# A nanobody against the antitoxin HigA

The target is HigA from Rhodospirillales, the antitoxin to HigB. The sequence used here may represent one domain of the protein.

Target sequence: MDTCKADIADHVSTFIADVQREVDDWLAETGTAPTMFCKKAVNDPNLLRHIEQGRRRLTFAMAVRLRDYLAEQKHNTDGAGCRRIAQ

The site is formed by two helical stretches, one near the N terminus and one much later in the chain, which place hydrophobic side chains alongside polar and charged ones. The binder is a 123-residue nanobody (VHH) with three binding loops, CDR1 to CDR3.

Starting sequence: EVQLVESGGGLVQPGRSLTLSCAASGFTITIFLVGWYRQAPGKQRELVAAIIMDKTRYADSVKGRFTISRDNAKNSIYLQMNSLRPEDTALYYCAIVSPVGYDPDDDDSNAYWGQGTQVTVSS

Predicted starting complex, target first:
Amino acid sequence: MDTCKADIADHVSTFIADVQREVDDWLAETGTAPTMFCKKAVNDPNLLRHIEQGRRRLTFAMAVRLRDYLAEQKHNTDGAGCRRIAQ
Amino acid sequence: EVQLVESGGGLVQPGRSLTLSCAASGFTITIFLVGWYRQAPGKQRELVAAIIMDKTRYADSVKGRFTISRDNAKNSIYLQMNSLRPEDTALYYCAIVSPVGYDPDDDDSNAYWGQGTQVTVSS
Repeated sequence: MDTCKADIADHVSTFIADVQREVDDWLAETGTAPTMFCKKAVNDPNLLRHIEQGRRRLTFAMAVRLRDYLAEQKHNTDGAGCRRIAQ
Repeated sequence: EVQLVESGGGLVQPGRSLTLSCAASGFTITIFLVGWYRQAPGKQRELVAAIIMDKTRYADSVKGRFTISRDNAKNSIYLQMNSLRPEDTALYYCAIVSPVGYDPDDDDSNAYWGQGTQVTVSS
């Protein structure tokens, strides 16, 4: 067994799980439609539904794209929500 | 062309520090799994430290002494090695793993390895 591969796979799996939780939390907090989020983030509006149904697994590449898009959304929302204060 | 260039190795006394650098060219490392691995004579290559975006992982033997970091502006990865011990003597490799095409059940992921930099810790 290649110990390096096992360590990499474990780290990737943990990262994917963290990303899915972060996205689910954001969608719940903001009321954002999962289909709209997934369409814009990865051009696949049904991604989260298919994962929930057990038809797909969230890949490393998609988790990175989801997290990157999520970070962008949090930045834009913070800026928009702070407009009143910045005056 | 994709290139990884390690530097910063050398001969140092126990208890001293070194900083290893890995400069990447031909791609952006921001989203990649990036890591430092080492191979001592007669041993298998082992993970030292790895980072995906902002998530880090360390081998137990280096925890608290080594720190991995990434500078996205310089497209570079660093390993700060403090309190070096003779058992840290090894050839240290920078490696990256592309998220695109990654499959934990398949060894054909887009992995790139540097040539290695030697760290020798001796009195």

Residues are numbered sequentially along each chain, without an antibody numbering scheme. Every structure and every shift in binding described here is computed, not measured. Each mutant is made from, and compared with, the template, meaning the best design up to that point.

## CDR2 and CDR3 around target F15 and F60

T56R on the target: a probable impairment, by prediction. Binder T56, in CDR2, has no consistent contact with HigA, and the mutant cannot be placed on the target with confidence. The contacts do not explain the loss, and T56 stays.

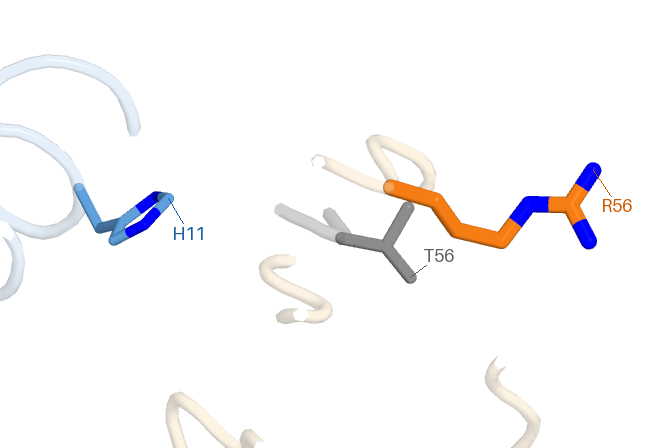
Binder T56R near target H11, with the old side chain gray, the new one orange and target residues blue. Dashes in these pictures mark polar contacts in a single prediction; only those that persist from model to model count as bonds in the text.

With P99R, the binder is predicted to hold the target far less firmly. P99, in CDR3, rests against target F60, A61 and V64, whereas the arginine mutant has no reliable pose. A long, charged side chain probably suits this hydrophobic patch poorly, and the loop may also need proline's rigidity. P99 is kept.

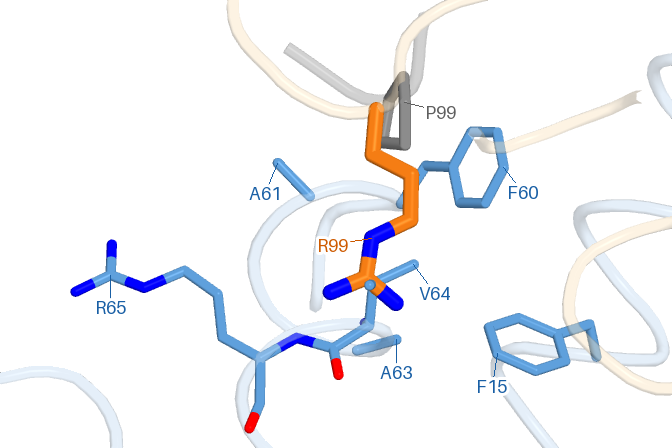
Binder P99R, laid onto the template's pose, with target F60, A61 and V64.

The predicted effect of I52Y on binding is detrimental. I52, in CDR2, lies against the rings of target F15 and F60. Tyrosine leaves the binding geometry uncertain, perhaps because its larger ring does not fit the space that isoleucine fills. The change is dropped.

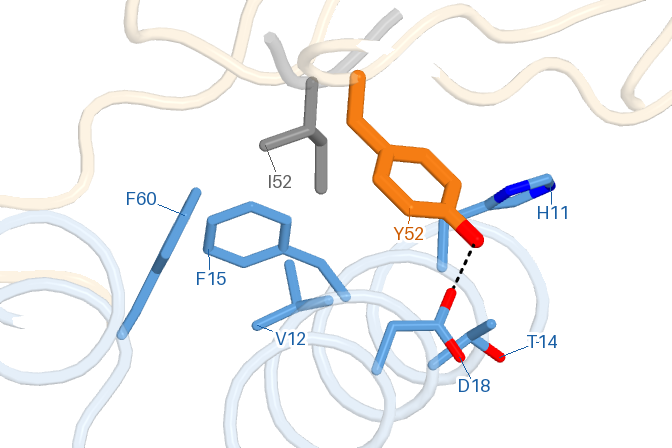
Binder I52Y among target H11, V12, F15 and F60.

The I52F mutant, set against the template, is a far weaker predicted binder. It too gives no dependable pose. Phenylalanine lacks tyrosine's hydroxyl and does no better, which suggests that aromatic bulk beside target F15 and F60 is the shared problem. I52 remains.

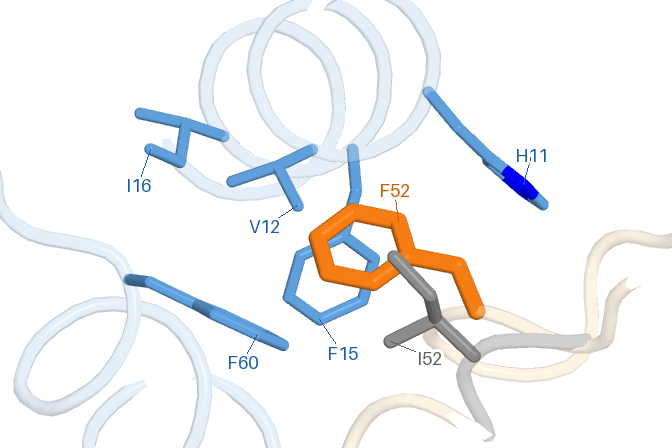
Binder I52F, laid onto the template's pose, with target V12, F15, I16 and F60.

Once M53L is introduced, the modelled interaction weakens. M53, in CDR2, reaches target F15, V64 and R67, while the leucine mutant's position is unresolved. Both side chains are hydrophobic, so methionine's longer, unbranched shape may be what matters. The template keeps M53.

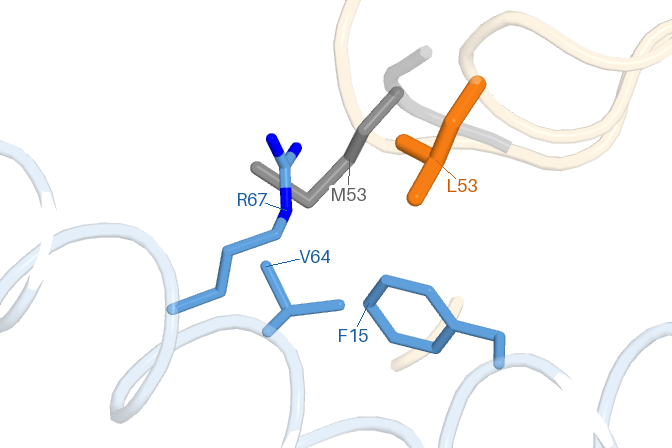
Binder M53L beside target F15, V64 and R67.

## CDR1 and CDR2 at the polar edges

For the binder in complex with the target, A50N is computed to enhance affinity. Alanine at this CDR2 position only grazes target H11. Asparagine hydrogen-bonds to both D7 and H11, and binder R57 gains a salt bridge with target D7. Giving these polar residues partners plausibly accounts for the gain, and the mutant becomes the template.

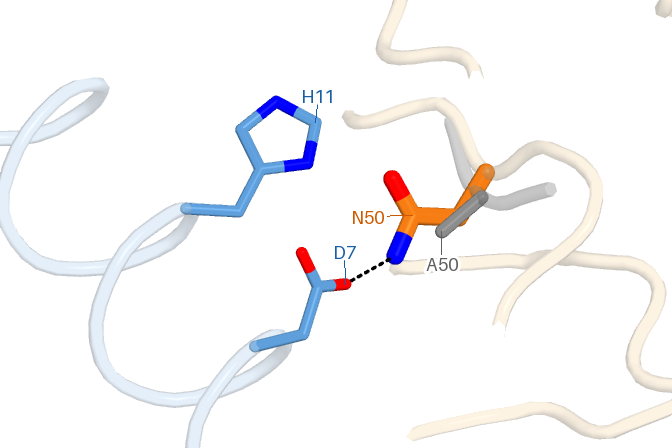
Binder A50N with target D7 and H11.

I31Y on the target: a probable improvement in predicted binding. I31, in CDR1, contacts target V64. Tyrosine keeps that contact and extends to target D68, lying against it and forming a hydrogen bond. A ring with a polar tip seems well matched to a spot where hydrophobic surface meets an acidic side chain. Y31 is carried forward.

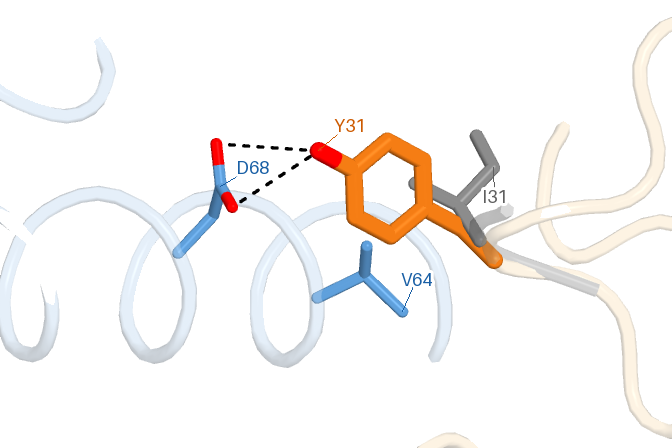
Binder I31Y with target V64 and D68.

With N50A, I51V and K55S together, all in CDR2, the binder is expected to hold the target more firmly. Returning to A50 gives up asparagine's hydrogen bonds, and position 51 only brushes target H11 before and after. Binder Y37, in the framework, loses contact with target I8.

Binder K55 lies against target F15 and forms a salt bridge with E22, but it also sits near the like charge of target R67. Serine sheds all of these, keeps the backbone hydrogen bond to target H11 and adds a side-chain bond to it. Less repulsion and the new bond may outweigh the losses, though no mutant isolates any of these changes. All three enter the template.

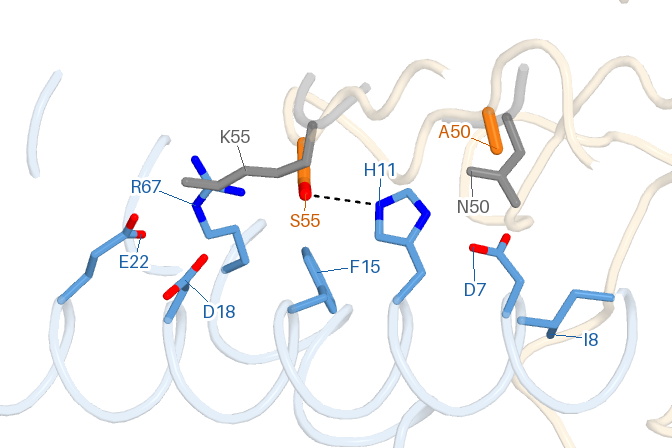
Binder K55S and N50A with target D7, H11, F15, E22 and R67.

## CDR3 over target V12 and F60

The computed effect of Y102V on binding is strongly detrimental. Y102, in CDR3, spans target V12 and F60, touching both helical stretches, while valine reaches only F60. Binder P99 gains a backbone hydrogen bond with target A61, and binder D105 a salt bridge with target R57. These apparently cannot replace the ring's coverage, and Y102 stays.

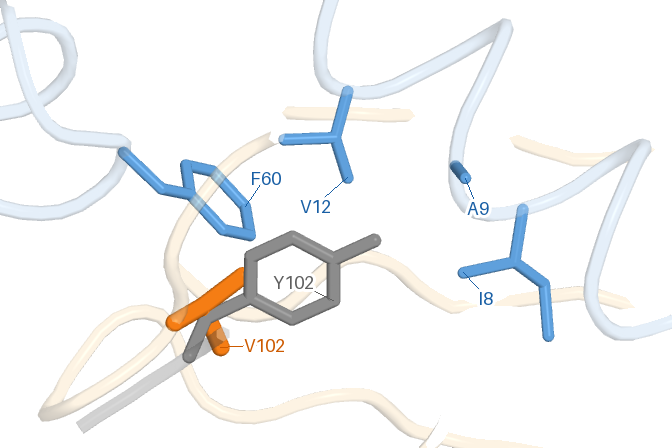
Binder Y102V with target I8, A9, V12 and F60.

The mutant combining A50Y, Y102R and P104E is predicted to be a far weaker binder than the template. Y50 leans on target H11, but R102 has no stable contact to replace those with V12 and F60. P104 skims target K5 and A9, whereas E104 pairs with target R56 and touches M62.

The whole binder shifts. Its framework residues Y37 and R45 leave target C4, and its I52 leaves target H11. Binder L33 and Y37 pick up target I8, and L33 also meets V12. Losing Y102 is a plausible cause, given Y102V, but the effects cannot be separated. None of the changes is kept.

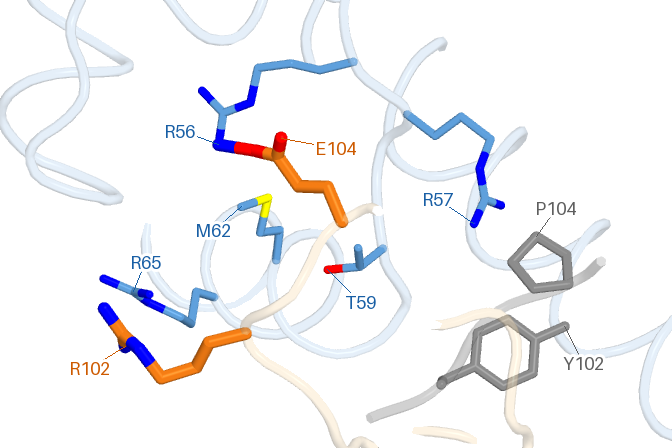
Binder Y102R and P104E, with the old binder laid onto the new pose, near target R56, R57 and M62.

## CDR2 and CDR3 along the N-terminal helix

Once R57K is introduced, the predicted interaction persists essentially unaltered. Binder R57, in CDR2, forms salt bridges with target D7 and D10, lies along D10 and H11, and hydrogen-bonds to T14. Lysine retains only the contact with H11. The polar network may therefore add little net energy, as is common when water competes for the same groups. The template retains R57.

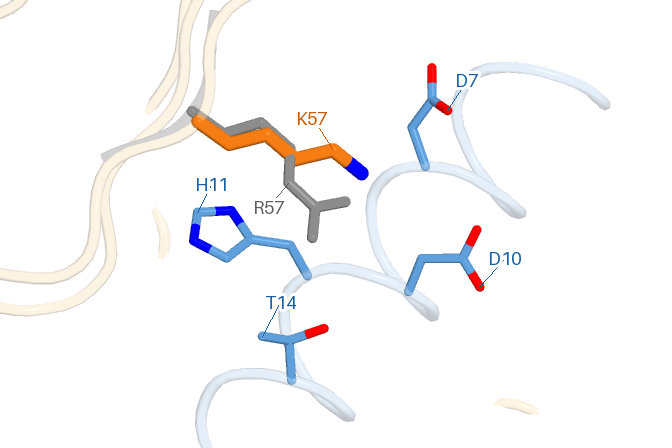
Binder R57K with target D7, D10, H11 and T14.

For the modelled complex, I52M with V100Y and D107E is a sharply affinity-reducing combination. In this template, binder I52 nestles among target H11, V12, F15 and F60. In CDR3, V100 has only glancing contact with target A61, as does D107 with target K5. The mutant yields no trustworthy pose. The earlier changes at position 52 make I52M a suspect, without clearing the other two, and all are discarded.

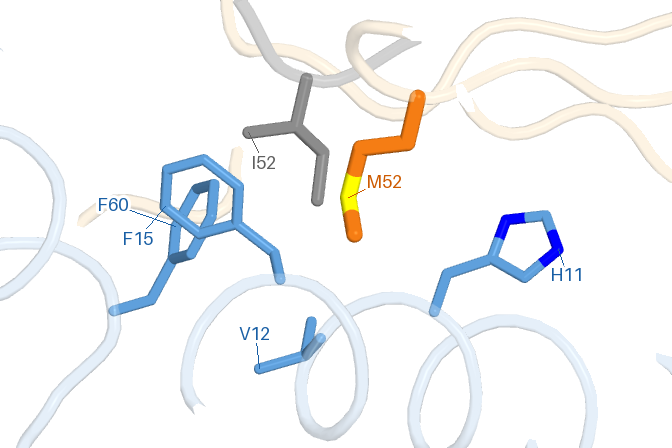
Binder I52M among target H11, V12, F15 and F60.

P104E, S109N and A111Y on the target: a probable wash, as computed. Within CDR3, E104 trades proline's faint contact with target K5 and A9 for a salt bridge with target R57, and N109 loses serine's slight touch on K5. Y111 lies against target K5 and I8, where alanine has no regular partner, and binder Y37 regains I8. The added contacts bring no net predicted benefit, so the template stands.

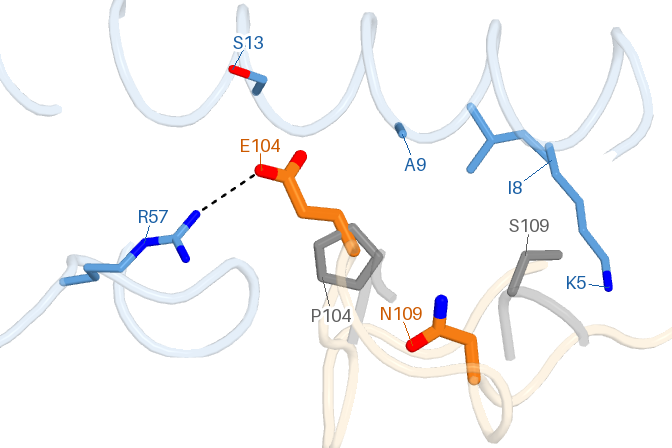
Binder P104E and S109N with target K5, A9 and R57.

## The loops facing target F60 to R67

With P99W, the binder is predicted to grip the target far less firmly. Proline here contacts target F60 and A61. Tryptophan touches both and adds V64, but binder L33 loses its contact with F60. Since arginine also fares badly here, proline's compactness or its constraint on the backbone probably matters more than extra hydrophobic surface. P99 stays.

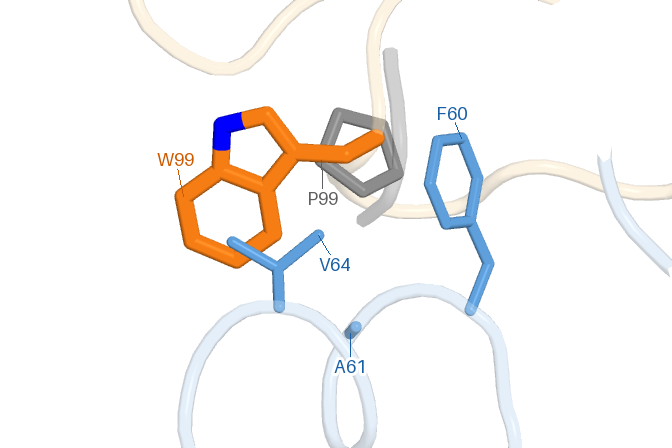
Binder P99W with target F60, A61 and V64.

The modelled effect of D54Q on binding is about neutral. D54, in CDR2, forms a salt bridge with target R67 in the starting design but scarcely reaches it in this template. Glutamine is just as marginal, which may explain why removing the charge matters little. D54 is retained.

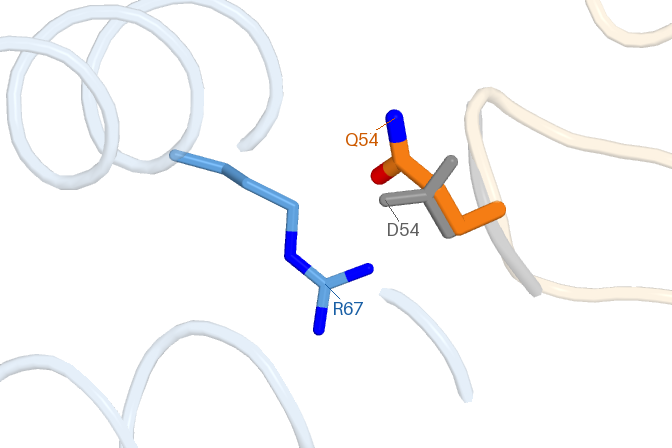
Binder D54Q near target R67.

## The helix face from target D7 to T14

The R57N mutant, set against the template, is predicted to be a roughly equivalent binder. Asparagine touches target H11 but lacks arginine's links to D7, D10 and T14, while binder L33 and Y37 gain contact with target I8. Together with R57K, this suggests that the position needs neither length nor positive charge. The template is unchanged.

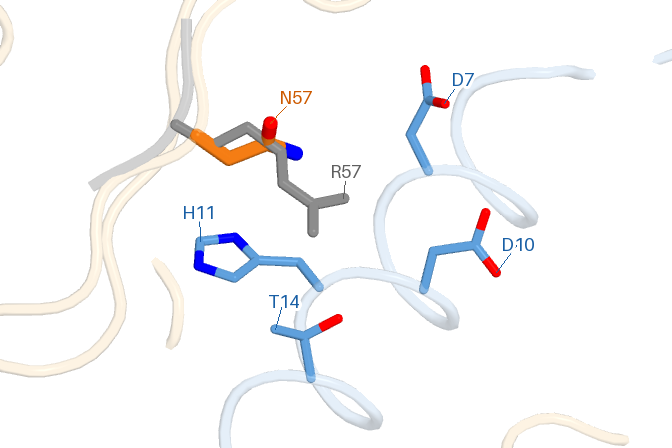
Binder R57N with target D7, D10, H11 and T14.

Once V97M is introduced, the computed interaction weakens greatly. V97, in CDR3, sits against target I8, and the methionine mutant settles into no convincing pose. Hydrophobic character is preserved, so the likelier difficulty is fitting a longer side chain into valine's place. V97 stays.

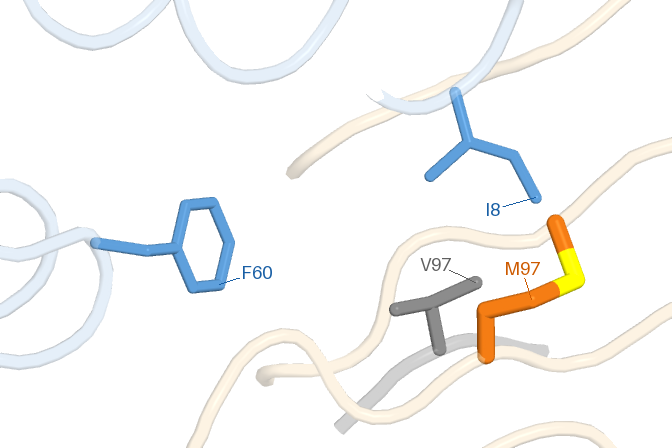
Binder V97M with target I8 and F60.

## The whole interface

The best design is the template formed by adding N50A, I51V and K55S. It differs from the start by I31Y, I51V and K55S, and is predicted to bind far better, with a confidently modelled interface.

Final sequence: EVQLVESGGGLVQPGRSLTLSCAASGFTITYFLVGWYRQAPGKQRELVAAVIMDSTRYADSVKGRFTISRDNAKNSIYLQMNSLRPEDTALYYCAIVSPVGYDPDDDDSNAYWGQGTQVTVSS

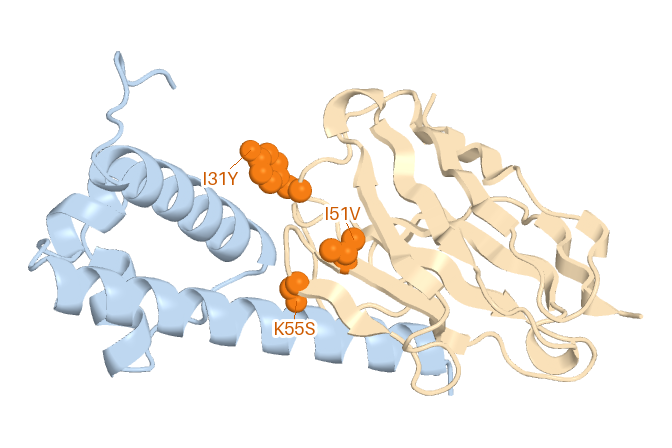
The final complex, with the target pale blue, the binder pale orange and side chains that differ from the start as orange spheres.

The predictions favor a closely fitted hydrophobic centre. On the binder, that means isoleucine at 52 against target F15 and F60, flexible methionine at 53 reaching F15 and V64, and compact valine at 97 on I8. It also means proline at 99 on target F60 and A61, and tyrosine at 102 bridging V12 and F60. Framework residues Y37, R45 and W113 gather around target C4, although no mutant tests them directly.

At the edges, the predictions favor uncharged hydrogen-bonding side chains. Binder Y31 pairs with target D68, and S55 with target H11, though the evidence for S55 comes only from a combined change. N50 helps in an earlier template and is untested alongside S55. Binder positions 54 and 57 tolerate the polar replacements tried, and extra salt bridges do not reliably improve predicted binding.

The changes to avoid, on these predictions, are aromatic rings at binder position 52, leucine at 53, a longer side chain at 97, bulky replacements for P99, and loss of the ring at 102. Arginine at 56 is also disfavored, for reasons the contacts leave open.